Substitutions in a nanobody designed against an Agathobaculum helix-turn-helix regulator

The target is a helix-turn-helix transcriptional regulator from Agathobaculum, possibly a single domain of it.

Target sequence: MYGSKYKIIYPALEAWMRANRVSISRLAEMSGVSETTMQNYAYGRHDPRLSLCRRLVELTGIPFEELFNEK

Starting nanobody, numbered sequentially: QVQLVETGGGLVQAGGSLRLSCAASGNISSIKIMGWFRQAPGKQRELVAAIDRSDDTLYADSVKGRFTISRDNTKGSVYLQMNSLKPEDTAVYYCAAYVGRRRSGGFDYWGRGTQVTVSS

Predicted structure:
Amino acid sequence: MYGSKYKIIYPALEAWMRANRVSISRLAEMSGVSETTMQNYAYGRHDPRLSLCRRLVELTGIPFEELFNEK
Amino acid sequence: QVQLVETGGGLVQAGGSLRLSCAASGNISSIKIMGWFRQAPGKQRELVAAIDRSDDTLYADSVKGRFTISRDNTKGSVYLQMNSLKPEDTAVYYCAAYVGRRRSGGFDYWGRGTQVTVSS
């Protein structure tokens, strides 16, 4: 398997990060998870657990159901 | 493929209780998150509660303390215990399953829905 792609696959999350000028590294720090954990979620390598989704709803205000909407 | 069938809806007086059940069949080992959504006439569908394989849960603020989601580890079934029901809880309740990121975003499989009506 080639190395990771650096494309955020969740448009709502990507839009929020762009608007707030937050990097993956910063989002991981704010969420209390490792950068690797956040990368795996944001780049679509792993499905998130509800604990991460809950934290992201709290941080961003993005509705829960939008956090893994890839369209 | 996953098929979802809701049961337990009905008419109940305010202050009453109902228990919804969702039976999943098919490739249930693929399910990562199960959830309950509801849609009242003229409103957008909203999340009510969700549960993952680690039994972490998430609830809408409007139902916290009144509704409880649970699951049966061995059967792929989820339940929604609804207590202290209010007329505002009147809606069609849908069971939904998230199996992972593919094709479409969001929850991938949906039940037909079951009507819950709370009279004052």

All structures and outcomes below are computed predictions that have not been checked by experiment.

1. Ile33Trp and Leu58Glu alter two hydrophobic binder residues: Ile33 in CDR1 rests on target Leu50 and Phe68, and Leu58 in CDR2 on target Arg54 and Phe64. Predicted binding falls sharply relative to the parent, here the starting design. No reliable pose emerges. Either added bulk or a charge beside Phe64 could be responsible.

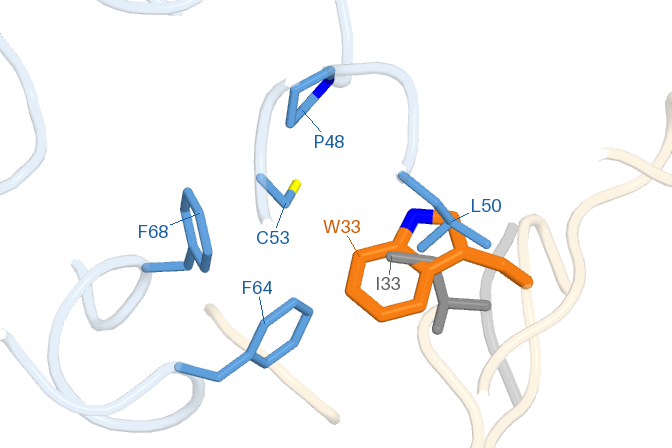
Ile33Trp near target Pro48, Leu50, Phe64 and Phe68, with the old side chain gray, the new one orange and target residues blue. These views use one predicted model apiece and draw its polar contacts as dashes; the discussion ignores those that don't recur across predictions.

2. Asp52Tyr replaces a CDR2 residue that packs against target Leu50 and hydrogen-bonds to its backbone, while Gly100Glu in CDR3 replaces one that grazes target Asp47. This mutant is predicted to bind far worse and is dropped. Its placement is uncertain. Crowding at Leu50 and repulsion from Asp47 are both plausible, but cannot be separated.

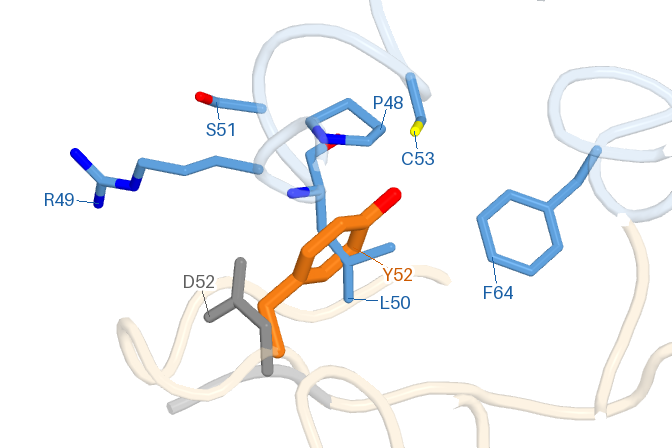
Asp52Tyr, laid onto the parent's pose, near target Pro48, Arg49, Leu50 and Ser51.

3. Asp52Ile alone changes the same binder contact with target Leu50. It pushes predicted binding steeply downward, leaving no dependable pose. Although Leu50 is hydrophobic, the position facing its backbone may need a small polar side chain.

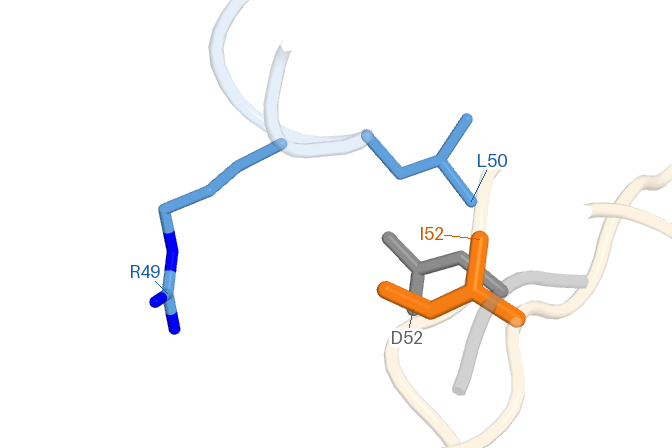
Asp52Ile beside target Arg49 and Leu50.

4. Ala50Trp enlarges a binder CDR2 residue that lies against target Leu50 and Phe64. In its presence, modelled binding appears greatly diminished. The complex cannot be placed with confidence, probably because an indole does not fit where a methyl group sat.

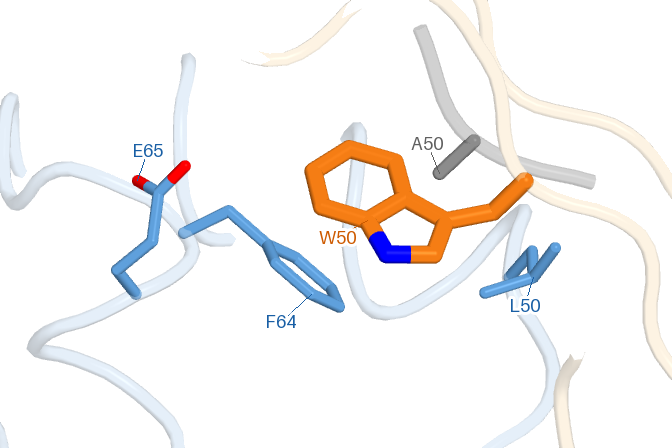
Ala50Trp among target Leu50, Phe64 and Glu65.

5. Asp52Phe, at the contact with target Leu50, is paired with Phe107Leu in CDR3, where the ring packs against target Phe64 and Phe68. Predicted binding is far below the parent's, with no trustworthy pose. Lost aromatic packing may contribute, but a hydrophobic residue at binder position 52 could suffice.

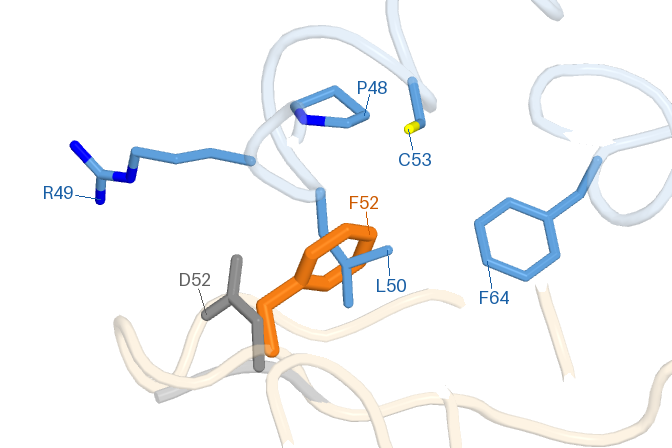
Asp52Phe, laid onto the parent's pose, near target Pro48, Arg49, Leu50 and Phe64.

6. Thr57Ser changes a CDR2 residue with a backbone hydrogen bond to target Arg54, and Ser104Gly a CDR3 residue with no lasting target contact. This mutant is predicted to bind better and becomes the parent. Ser57 only brushes target Leu50, and Gly104 target Glu70 and Lys71. In the binder framework, Phe37 now packs against target Phe64 and Arg45 forms a salt bridge with target Glu65. Smaller side chains may let the binder settle closer, though neither substitution can be credited alone.

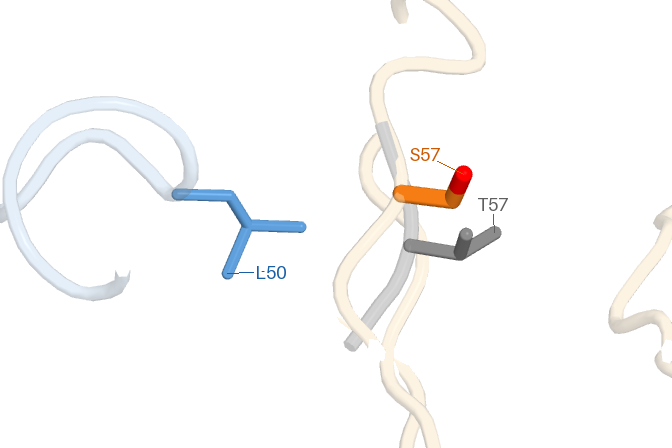
Thr57Ser beside target Leu50.

7. Tyr98Ala removes a CDR3 ring that hydrogen-bonds to target Asp47 and packs against Asp47, Pro48 and Phe68. It drives predicted binding far downward. Ala98 reaches only Phe68, the pose shifts, and binder Lys32 loses its salt bridge with Asp47. The tyrosine seems to anchor the binder through both polar and nonpolar contact.

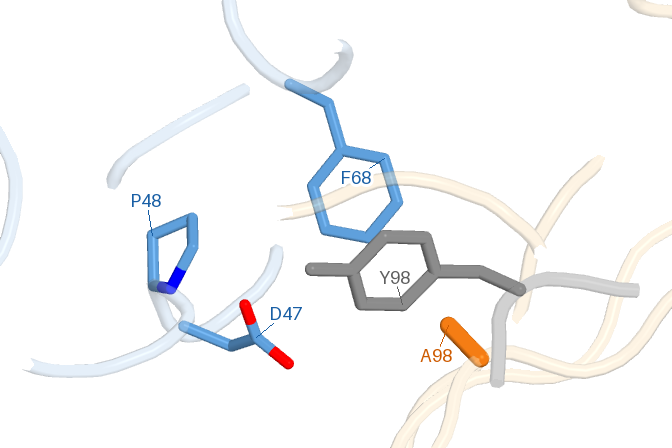
Tyr98Ala with target Asp47, Pro48 and Phe68.

8. Tyr98Val replaces the same ring, and Gly104Arg adds a long side chain where the binder skims target Glu70 and Lys71. With both present, modelled binding appears much weaker. Val98 holds no steady contact, Arg104 merely grazes Glu70, and the shifted pose loses the framework contacts gained in mutant 6. Removing the tyrosine could explain this, so the arginine's effect is unknown.

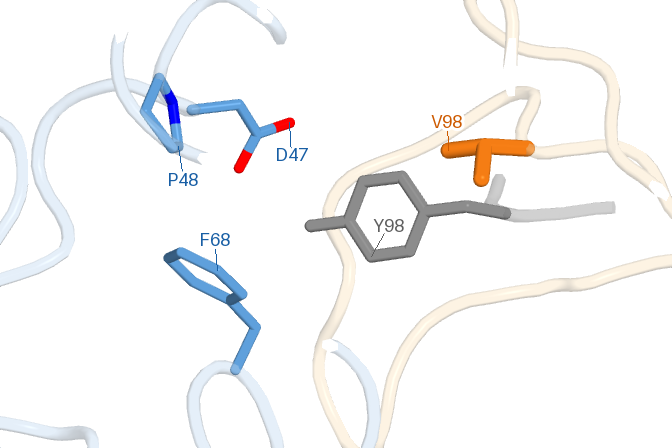
Tyr98Val with target Asp47, Pro48 and Phe68.

9. Asp52Phe is now made alone, in a parent whose Asp52 packs against target Leu50 without the hydrogen bond. Predicted binding is down sharply, and no credible pose results. Since the parent manages without that bond, the greater bulk or hydrophobicity of Phe, Ile and Tyr is the likelier problem.

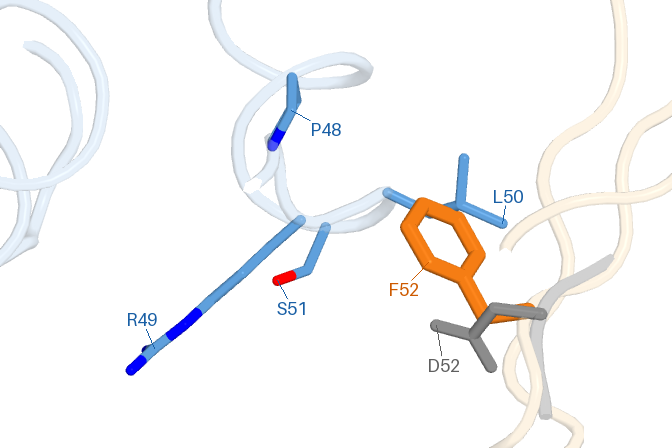
Asp52Phe, laid onto the parent's pose, near target Pro48, Arg49, Leu50 and Ser51.

10. Tyr98His puts a smaller polar ring in place of the binder's contact with target Asp47, Pro48 and Phe68. The mutant is predicted to bind worse and is set aside. His98 keeps the Asp47 hydrogen bond and the Phe68 packing, but misses Pro48, and the pose moves. The loss is milder than with alanine, suggesting that a hydrogen-bonding ring does part of the job.

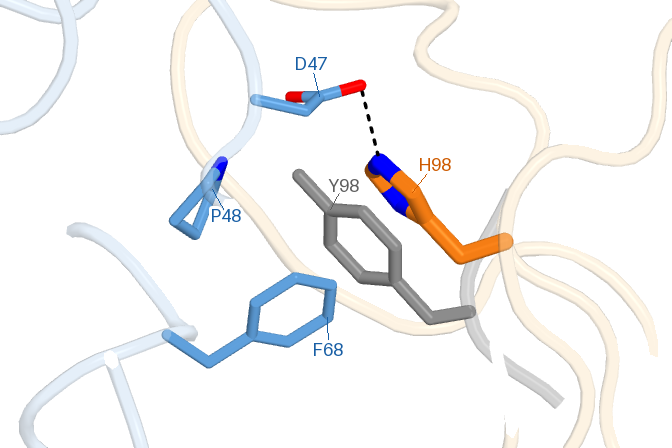
Tyr98His with target Asp47, Pro48 and Phe68.

11. Leu58Ile moves the branch point of the binder side chain lying on target Arg54 and Phe64. It pushes predicted binding strongly upward, and this mutant becomes the parent. Ile58 keeps both contacts. Binder Asp56 gains a salt bridge and Ser57 a backbone hydrogen bond, both to Arg54, while binder Ala50 leaves target Leu50. The β-branched residue may hold this stretch of CDR2 in a shape that suits Arg54.

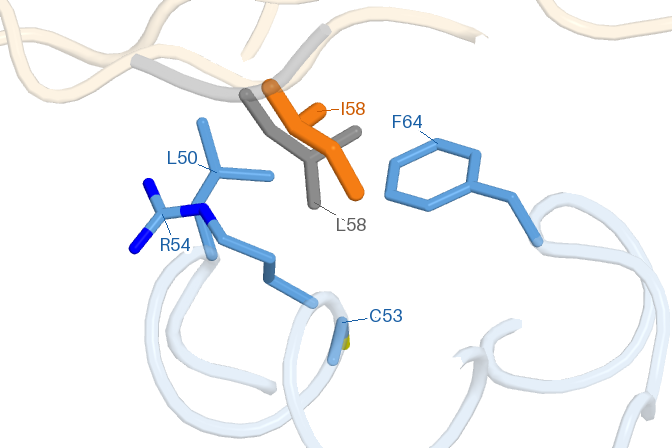
Leu58Ile among target Leu50, Cys53, Arg54 and Phe64.

12. Tyr98Met offers a flexible side chain for the binder's contact with target Asp47, Pro48 and Phe68. In its presence, modelled binding appears greatly reduced. Met98 retains only Phe68, and binder Phe37 and Ala50 come off target Phe64. Hydrophobic length apparently cannot replace a ring that donates a hydrogen bond.

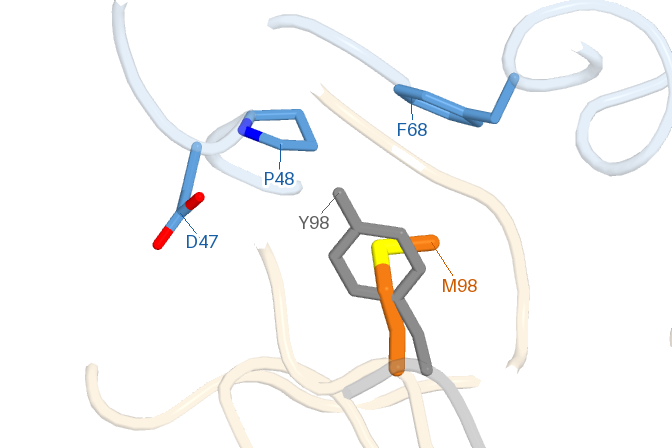
Tyr98Met with target Asp47, Pro48 and Phe68.

13. Ile33Ala trims the binder residue that spans target Leu50 and Phe68. Predicted binding drops far below the parent's. Ala33 makes no stable contact, the pose shifts, and the salt bridges to target Arg54 and Glu65 are lost. The isoleucine probably fills a hydrophobic space that alanine leaves open.

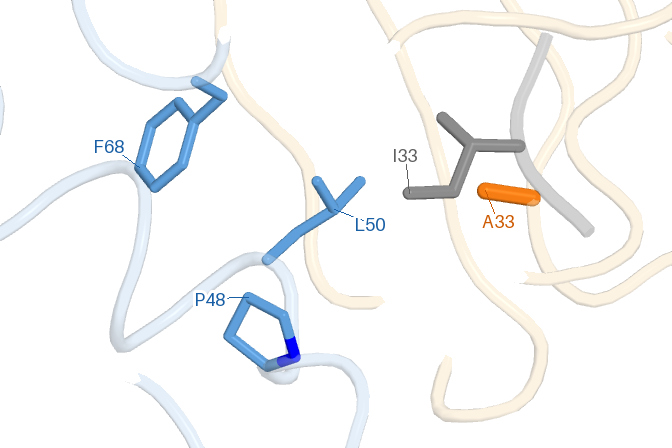
Ile33Ala with target Pro48, Leu50 and Phe68.

14. Gly104Leu adds a side chain where the binder now forms a backbone-to-backbone hydrogen bond with target Lys71. This mutant is predicted to bind much worse and is discarded. Leu104 packs against target Pro48 and Phe68 instead, while binder Ile33 loses Phe68 and the Phe37 and Arg45 framework contacts break. The new packing seems to compete with the existing core, whereas glycine lets CDR3 follow the target's C-terminus.

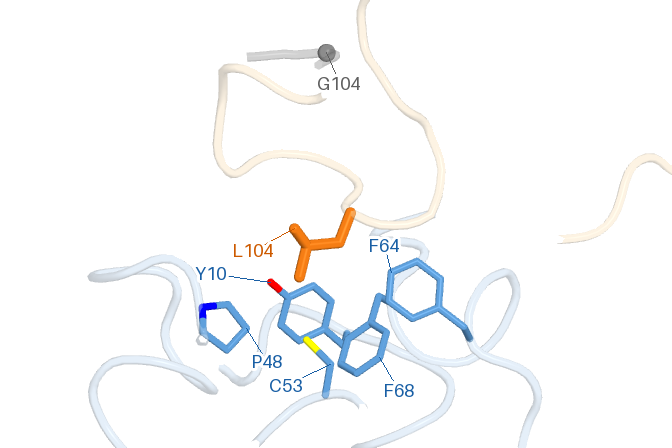
Gly104Leu, with the parent laid onto the new pose, near target Tyr10, Pro48, Phe64 and Phe68.

15. Arg103Phe replaces a CDR3 residue only lightly in touch with target Glu70 and Lys71. It sends predicted binding steeply downward. Phe103 finds no steady partner, and the salt bridges to target Arg54 and Glu65 disappear. Positive charge near Glu70 may matter, but the local contacts do not explain so large an effect.

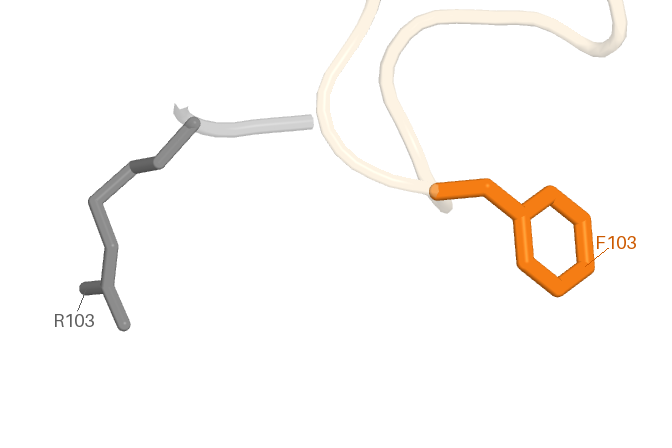
Arg103Phe, with the parent laid onto the new pose and no target residue near enough to draw.

16. Ile33Tyr changes the binder's contact with target Leu50 and Phe68, and Gly105Tyr a CDR3 residue hydrogen-bonded backbone to backbone with target Glu70. With both present, modelled binding appears diminished, and the parent is retained. Tyr33 keeps its packing and adds a hydrogen bond to the backbone of target Pro48, but Tyr105 only skims target Phe68 to Lys71. The pose shifts, taking binder Phe37 and Ala50 off target Phe64. Either ring might be the cause.

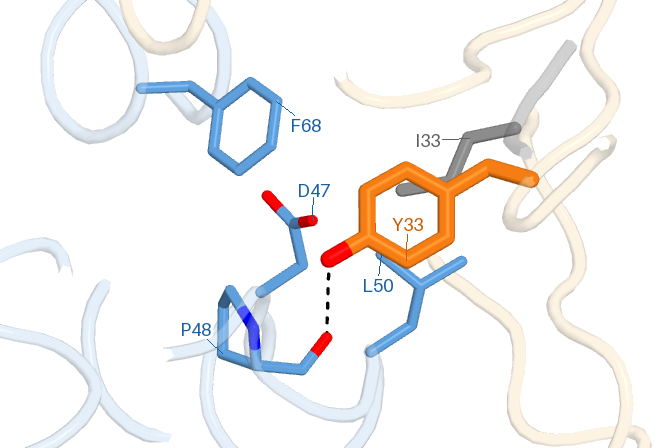
Ile33Tyr with target Asp47, Pro48, Leu50 and Phe68.

The best design is mutant 11, which carries Thr57Ser, Leu58Ile and Ser104Gly. It has a confidently modelled interface and is predicted to bind far better than the start.

Final sequence: QVQLVETGGGLVQAGGSLRLSCAASGNISSIKIMGWFRQAPGKQRELVAAIDRSDDSIYADSVKGRFTISRDNTKGSVYLQMNSLKPEDTAVYYCAAYVGRRRGGGFDYWGRGTQVTVSS

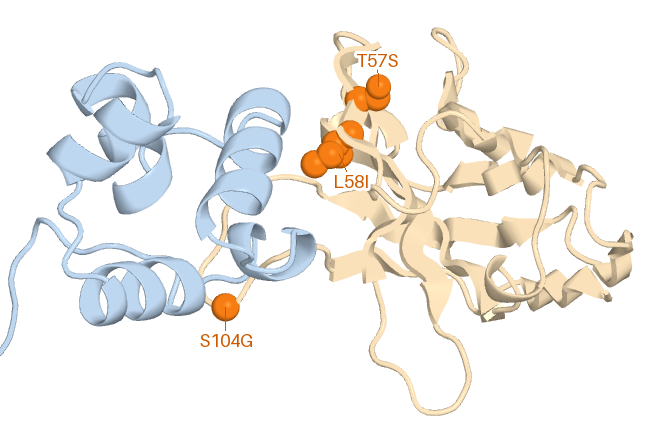
The final complex, with the target pale blue, the binder pale orange and side chains that differ from the start as orange spheres.

The predictions favor close hydrophobic cover of target Leu50, Phe64 and Phe68, supplied by binder Ile33, Phe37, Leu47, Ala50, Ile58 and Phe107. Position 33 needs more than alanine, position 50 appears to need a small side chain, and position 58 prefers isoleucine to leucine. Binder position 98 is best served by tyrosine, which packs against target Pro48 and Phe68 while hydrogen-bonding to Asp47.

Around this core, the favored design pairs charges: binder Lys32 with target Asp47, Arg45 with Glu65, Asp56 with Arg54, and Arg101 with Glu70. Arg101 also reaches target Ile9 and Gly44, and binder Gly104 and Gly105 pair their backbones with the target's last two residues. The predictions argue against large or hydrophobic replacements for binder Asp52, bulk at binder positions 50 and 104, and exchanging Tyr98 or Arg103. New contacts are a poor guide by themselves, since several mutants gain hydrogen bonds while losing packing on target Phe64 and are predicted to bind worse.